The target is a LemA family protein from Longimonas.

Target sequence: MLAFTTRSHVPILGVLALMLLLTGCRTYGGYDTEARTYAQMQQANSQFADDLTRAEGELDALQNAASTNANLEPMAEHYADLVESHRETLETHQALVESLSADTGYRTLSRQYGRLVTEQRMLGQQYRSVTERVYAAVTGNPEPTRMVPESESYTTPYIYRRMENQPMRTMSAALNGRL

Starting minibinder sequence: VDDIRDRIRRLIMARARDNPDTLEDMFDAKDDAFDIVFDWADENGDDDDDGDGDGGDDLEELLNFVIDVFFDRYFDR

Computed backbone of the complex, before any changes:
């Protein structure tokens, strides 16, 4: 494509009309939504990377506790498997984000973002499950359910809106019986 | 908008009841529910009500609703 077709004639309406023809006249709002969706994918993936760093630290804490409490050993093994799955998922999600762009198309971006968010939430749920099992093993209580967030916020992002999982449920809190 | 939420719920509950077994079937159910939202947006996006995030906000909320219902039915328990 040669630049002279888009820049040789620059009345304001002519530039807008050309952009409309290239993207369709009903795509003004759609283009903003596409760019926002892609930015949210990038942010979700950045947070997922930060979550991995935190999970690696919490795995260390759990493994240390399991060295003096054999009841925790199966949970430490499970958490280590989750951390490895998290690394693999993050690599896949980083490659996905790199393969897309703000110009990919709204339906495709939304479908891929929905899959990315779902896979990240699946890991978040599994982390929560292991953390709750550790709490139960440490305290002798059968389950610590409902003692953490009053909101049903998740640790993984929503499509278009990231929801914080606050207060943080941490392995360190569970190991100290403080869930 | 509430009618669309009911259609989404019905689709996901029926798919999960009938064929809960593979990740591919689960993601297909999510994508079909997304198509309900996209079709709604095409019908309502013709009216650019205020031009700023009016239809876009509802669209994003419906897509988030799909993810919530989908995740709660297939994974959260």
């Amino acid at each position: 494509m040669l630049a002279f077709t888009t820049r040789s004639h620059v009345p304001i309406l002519g530039v807008l009309a050309l952009m409309l023809l290239l993207t369709g006249c009903r795509t003004y709002g759609g283009y903003d939504t596409e760019a926002r969706t892609y930015a949210q994918m990038q942010q979700a993936n950045s947070q997922f990377a930060d979550d991995l760093t935190r999970a690696e630290g919490e795995l260390d804490a759990l493994q240390n506790a399991a060295s003096t409490n054999a009841n925790l050993e199966p949970m430490a093994e499970h958490y280590a498997d989750l951390v490895e799955s998290h690394r693999e998922t993050l690599e896949t999600h980083q490659a996905l984000v790199e393969s897309l762009s703000a110009d990919t198309g709204y339906r495709t971006l939304s479908r891929q973002y929905g899959r990315l968010v779902t896979e990240q939430r699946m890991l978040g749920q599994q982390y929560r499950s292991v953390t709750e099992r550790v709490y139960a093993a440490v305290t002798g209580n059968p389950e610590p359910t409902r003692m953490v967030p009053e909101s049903e916020s998740y640790t993984t992002p929503y499509i278009y809106r990231r929801m914080e999982n606050q207060p943080m449920r941490t392995m360190s809190a569970a190991l100290n019986g403080r869930l | 908008v509430d009618d669309i939420r009911d259609r989404i719920r019905r689709l996901i509950m029926a798919r999960a009841r009938d064929n809960p077994d593979t990740l591919e079937d689960m993601f297909d159910a999510k994508d079909d529910a997304f198509d309900i939202v996209f079709d709604w947006a095409d019908e309502n996006g013709d009216d650019d009500d205020d031009g700023d995030g009016d239809g876009g906000d509802d669209l994003e909320e419906l897509l988030n609703f799909v993810i919530d219902v989908f995740f709660d039915r297939y994974f959260d328990r």

Every structure and binding effect described here is computed rather than measured.

The first variant carries K30Q, in the binder's second helix, where the lysine rests against the target's G114. The complex is predicted to hold about as tightly as the starting one. The glutamine only grazes target G114, R115 and T118, and the pose shifts, with gains and losses elsewhere that may cancel out. The starting design remains the incumbent, the best so far.

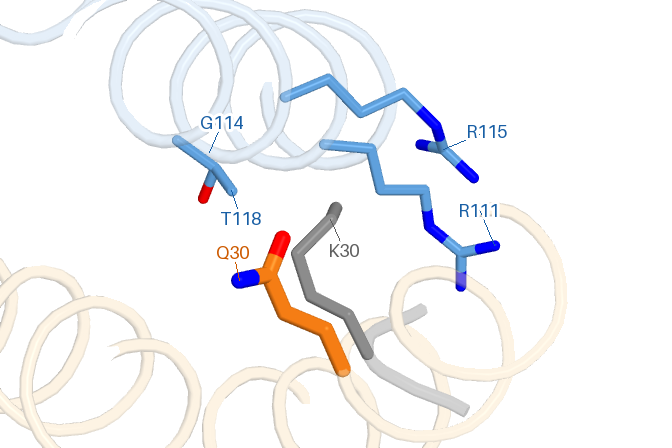
K30Q beside target R111, G114, R115 and T118, with the old side chain in gray, the new one in orange and target residues in blue. These views use one predicted model apiece and draw its polar contacts as dashes; only those that persist from model to model count as bonds in the text.

The next variant pairs K30Q with L59R, replacing a third-helix leucine that lies against target Y106. Put simply, the pair makes this binder stick more tightly in the prediction, and it becomes the incumbent. R59 keeps the Y106 contact, while Q30 now hydrogen-bonds to target T118. Since K30Q alone makes little difference, L59R probably tips the balance, by itself or together with the glutamine.

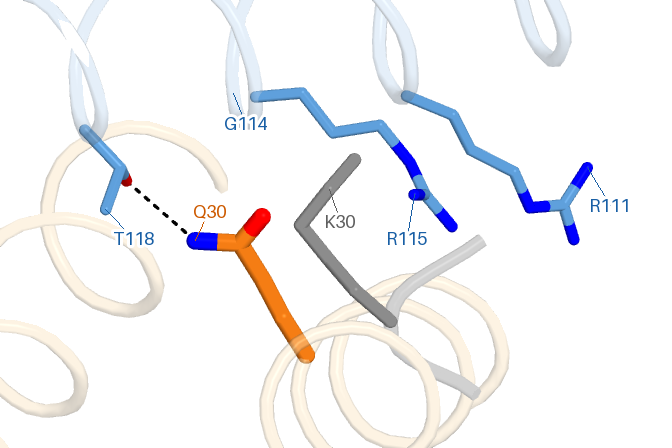
K30Q in the double variant, with target R111, G114, R115 and T118.

L23I and D35K both alter the second helix, where L23 touches target M122 and D35 forms a salt bridge with target R111. Taken as a whole, this variant is expected to bind less tightly than the incumbent. I23 still reaches M122, but K35 finds no lasting partner. A positive charge facing this arginine-rich stretch is a plausible cause, though neither mutation is tested alone.

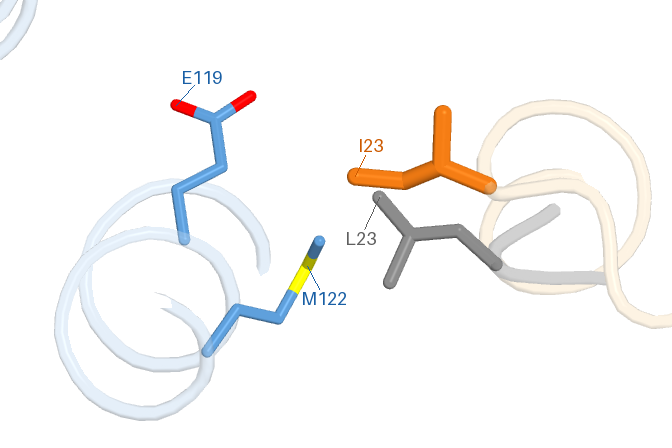
L23I next to target E119 and M122.

G55W and Y74Q change third-helix residues that have no consistent contact with the target. Together they greatly weaken predicted binding. The pose shifts, but neither new side chain engages the target, so the contacts do not explain the loss.

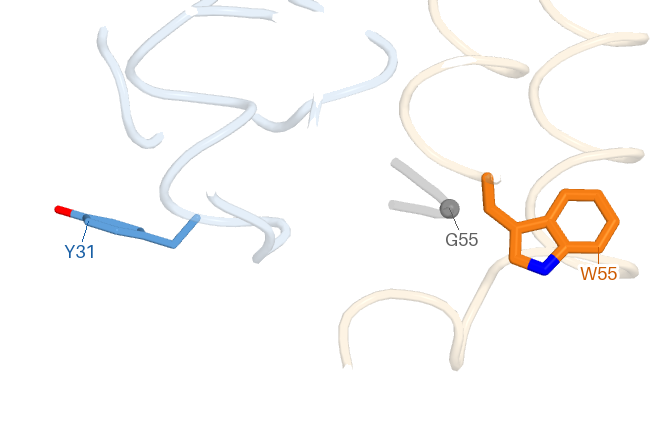
G55W, shown with the target's Y31.

Also in the third helix, N64P replaces an asparagine that brushes target Y113, and F65Y a phenylalanine with no regular target partner. The modelled complex is far weaker than the incumbent's. P64 only skims target Q40, and Y65 stays uninvolved. Proline lacks the backbone hydrogen that helps hold a helix together, so it may disturb this one.

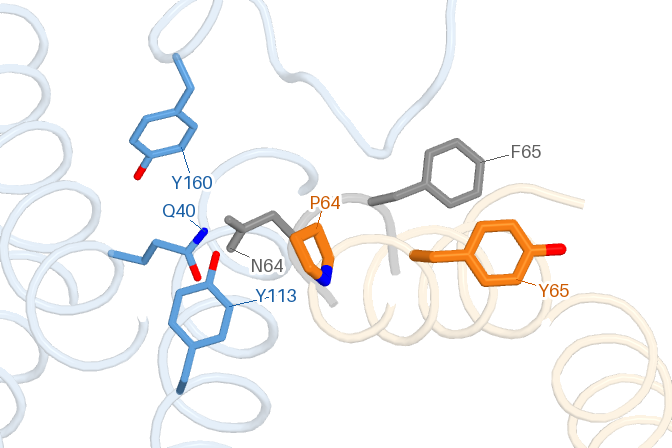
N64P and F65Y, with target Q40, Y113 and Y160.

F27D swaps out a second-helix ring that leans on target R115 and T118, while Y74M changes the unengaged tyrosine. In short, this binder is predicted to stick far less tightly. It cannot be placed reliably on the target, so there are no new contacts to read. Trading a large nonpolar surface for a small charge at position 27 is a likely cost.

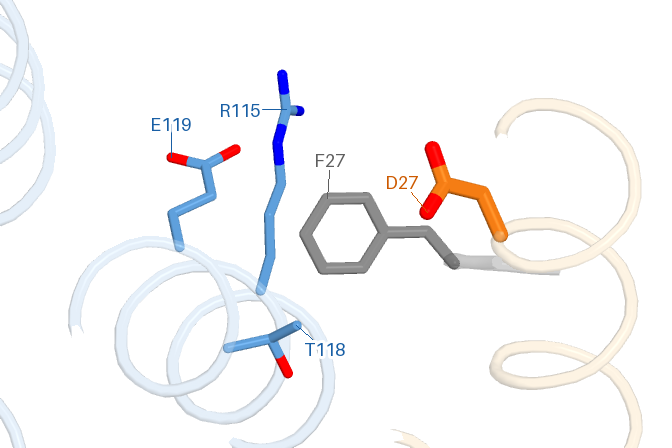
F27D near target R115, T118 and E119.

L23K and F27L come next, replacing the leucine against target M122 and that same ring against R115 and T118. Taken together, they are expected to bind the target more tightly, and both pass into the incumbent. K23 keeps the M122 contact and adds a salt bridge to target E119. L27 touches R115, T118 and E119, and in the shifted pose binder D28 pairs with R115. Lysine seems suited to its spot, offering a carbon chain to the methionine and a charged tip to the glutamate, but the credit cannot be divided.

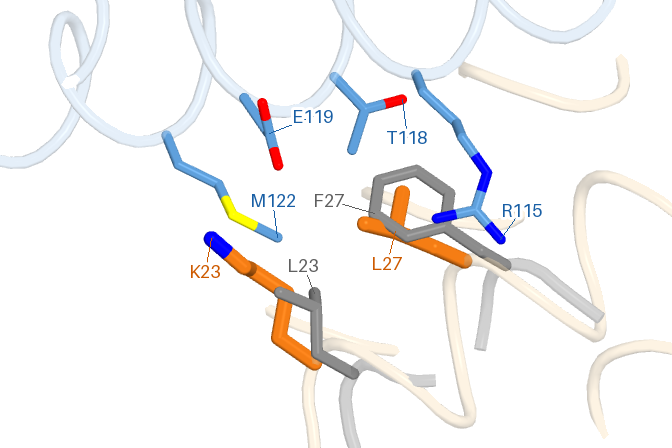
F27L and L23K, with target R115, T118, E119 and M122.

L27Q makes that new leucine polar, and N64L replaces an asparagine that now touches target Y158 and I159 and hydrogen-bonds to the I159 backbone. The pair sharply weakens computed binding, leaving no trustworthy arrangement of the complex. Either mutation could be responsible, since glutamine is a poorer nonpolar partner and a leucine side chain cannot make the hydrogen bond.

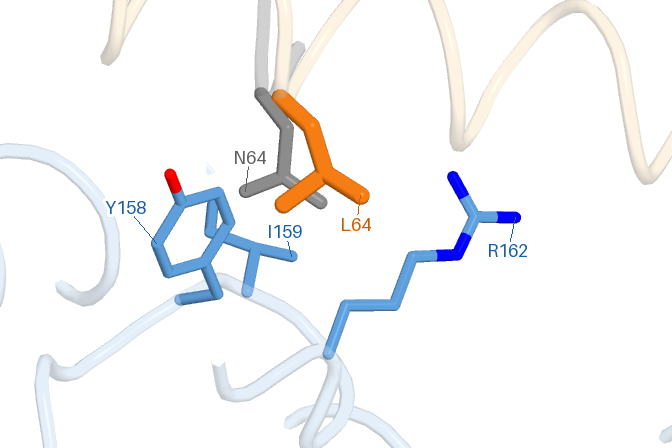
N64L laid onto the earlier design's pose, beside target Y158, I159 and R162.

F71L shrinks a third-helix residue that sits against target R121 and M122. The resulting complex is predicted to be tighter, making this variant the incumbent. L71 keeps R121 and gives up M122. Leucine may fit the space more comfortably than the ring, although the contacts alone do not account for the gain.

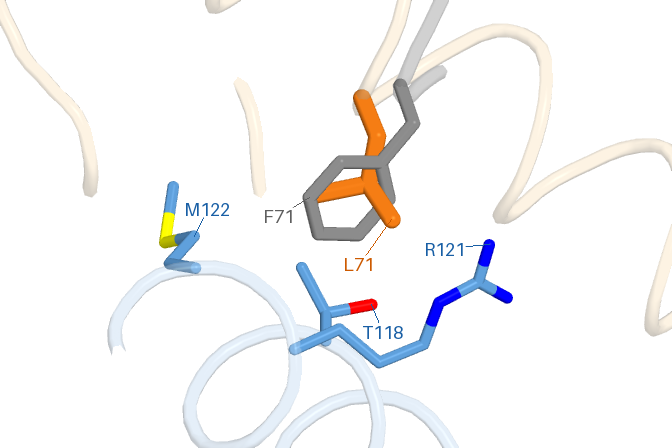
F71L with target T118, R121 and M122.

D46V changes a binder loop residue with no stable target contact. It comes with E60M, at a third-helix glutamate that forms a salt bridge with target R36 and touches Y160. Put simply, the modelled binder sticks much less tightly. M60 lies against target Q40 and Y113 instead, the pose shifts, and binder N64 loses its hydrogen bond to target I159. The R36 salt bridge may help keep this helix in position.

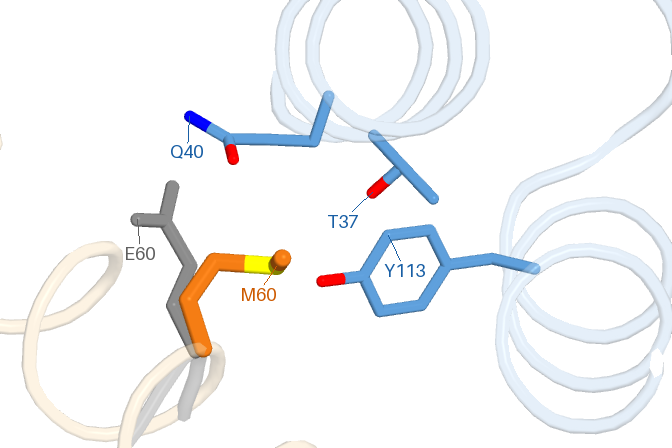
E60M with target T37, Q40 and Y113, the old binder laid onto the new pose.

F70L trims a third-helix ring that contacts target T118 and M122. Taken alone, it is expected to leave binding about as tight as before, and it is not carried forward. L70 loses regular contact with the target, but binder M26 now reaches M122, which may compensate.

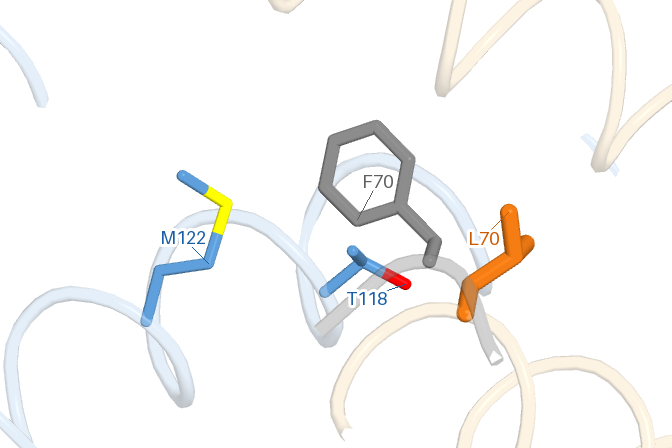
F70L beside target T118 and M122.

Q30D replaces the glutamine that hydrogen-bonds to target T118 and the G114 backbone, while E60F replaces the partner of target R36. These mutations severely weaken predicted binding, and no dependable pose emerges. Aspartate is shorter and lacks glutamine's hydrogen-bond donor, and phenylalanine cannot form a salt bridge, so both sites may suffer.

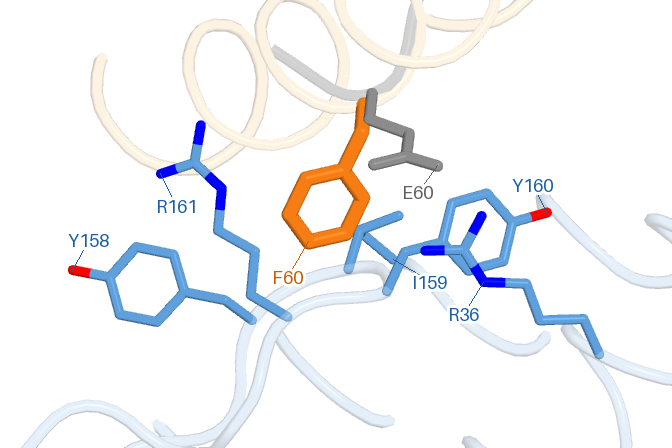
E60F laid onto the earlier design's pose, among target R36, Y158, I159, Y160 and R161.

D31Q removes the charge from a second-helix aspartate that touches target R111 and forms a salt bridge with R115. The computed complex holds far less tightly than the incumbent's. Q31 still touches R111 and even hydrogen-bonds to its backbone, but neither it nor binder D28 now forms a salt bridge with R115. Binder Q30 also loses its bond to target G114. Because this mutation stands alone, it suggests that a neutral hydrogen bond is a poor substitute for the charge here.

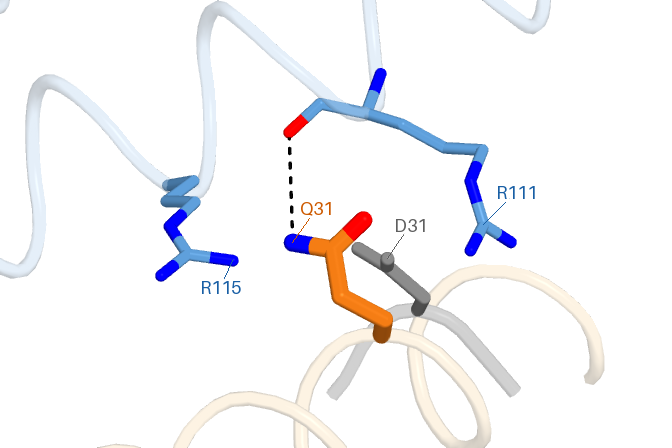
D31Q with target R111 and R115.

Q30S shortens the glutamine bonded to target G114 and T118, and F38Y adds a hydroxyl to a second-helix ring nestled against target Y106, R107 and S110. In plain terms, the binder is predicted to stick far more weakly. Its placement is too uncertain to show contacts. Serine may not reach glutamine's partners, or the added hydroxyl may crowd the ring's site.

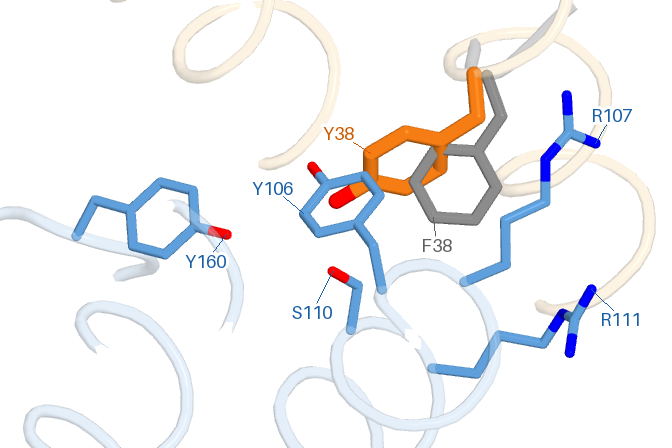
F38Y laid onto the earlier design's pose, with target Y106, R107, S110, R111 and Y160.

Q30L makes the same glutamine nonpolar, while L63F enlarges a third-helix leucine that touches target I159. Taken as a pair, they are expected to loosen binding greatly. L30 meets target G114 without hydrogen bonds, and F63 contacts target T37, Y106, S110 and Y113. The pose shifts, and binder E24 and D28 lose their salt bridges to target R115. The ring's new contacts apparently do not make up for the lost polar ones.

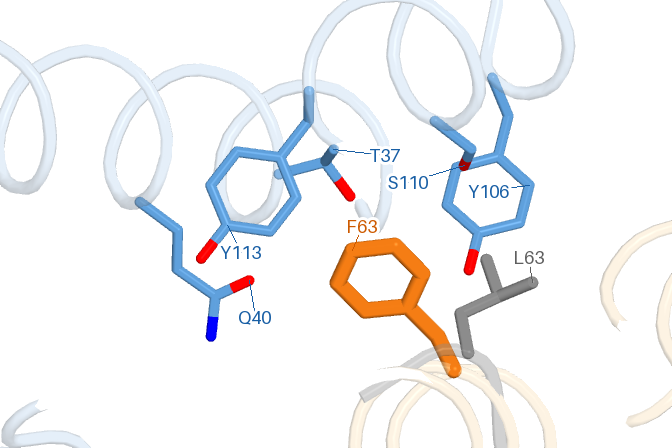
L63F with target T37, Q40, Y106, S110 and Y113, the old binder laid onto the new pose.

The best design overall carries L23K, F27L, K30Q, L59R and F71L, and its predicted binding is far better than the starting design's.

Final sequence: VDDIRDRIRRLIMARARDNPDTKEDMLDAQDDAFDIVFDWADENGDDDDDGDGDGGDDREELLNFVIDVFLDRYFDR

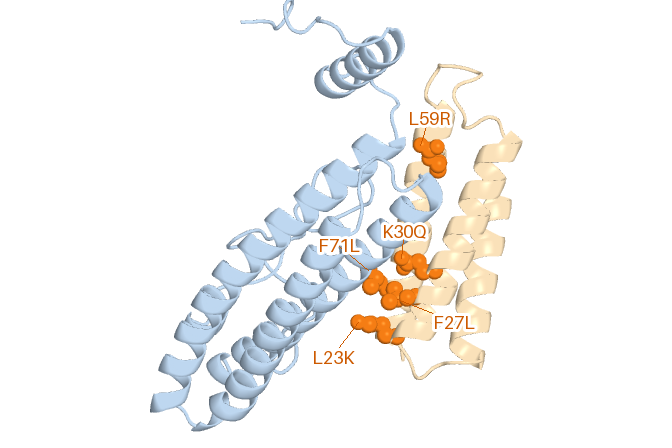
The final complex, with the target in pale blue, the binder in pale orange and side chains that differ from the start as orange spheres.

The predictions favor a binder that meets this target's arginines with acidic side chains. On the second helix, E24, D28 and D31 pair with target R115, D35 with R111, and D39 and D42 with R107. On the third, E60, E61 and D68 pair with target R36, R161 and R121, respectively. The evidence is cleanest for D31. Positive charge has its place at binder K23, opposite target E119, and at R59, against target Y106.

Between the charges, the favored design has nonpolar side chains at binder positions 27, 34, 38, 63, 67 and 71. Bigger is not always better: leucine outperforms phenylalanine at 71 and roughly matches it at 70. The amides of binder Q30 and N64 supply hydrogen bonds to target T118 and the backbone at G114 and I159.

The predictions argue against neutralizing binder D31. More tentatively, because these mutations come in pairs, they also discourage losing the acids at 35 and 60, putting a polar residue at 27, replacing Q30 with a shorter or nonpolar side chain, enlarging 38 or 63, and placing proline or leucine at 64.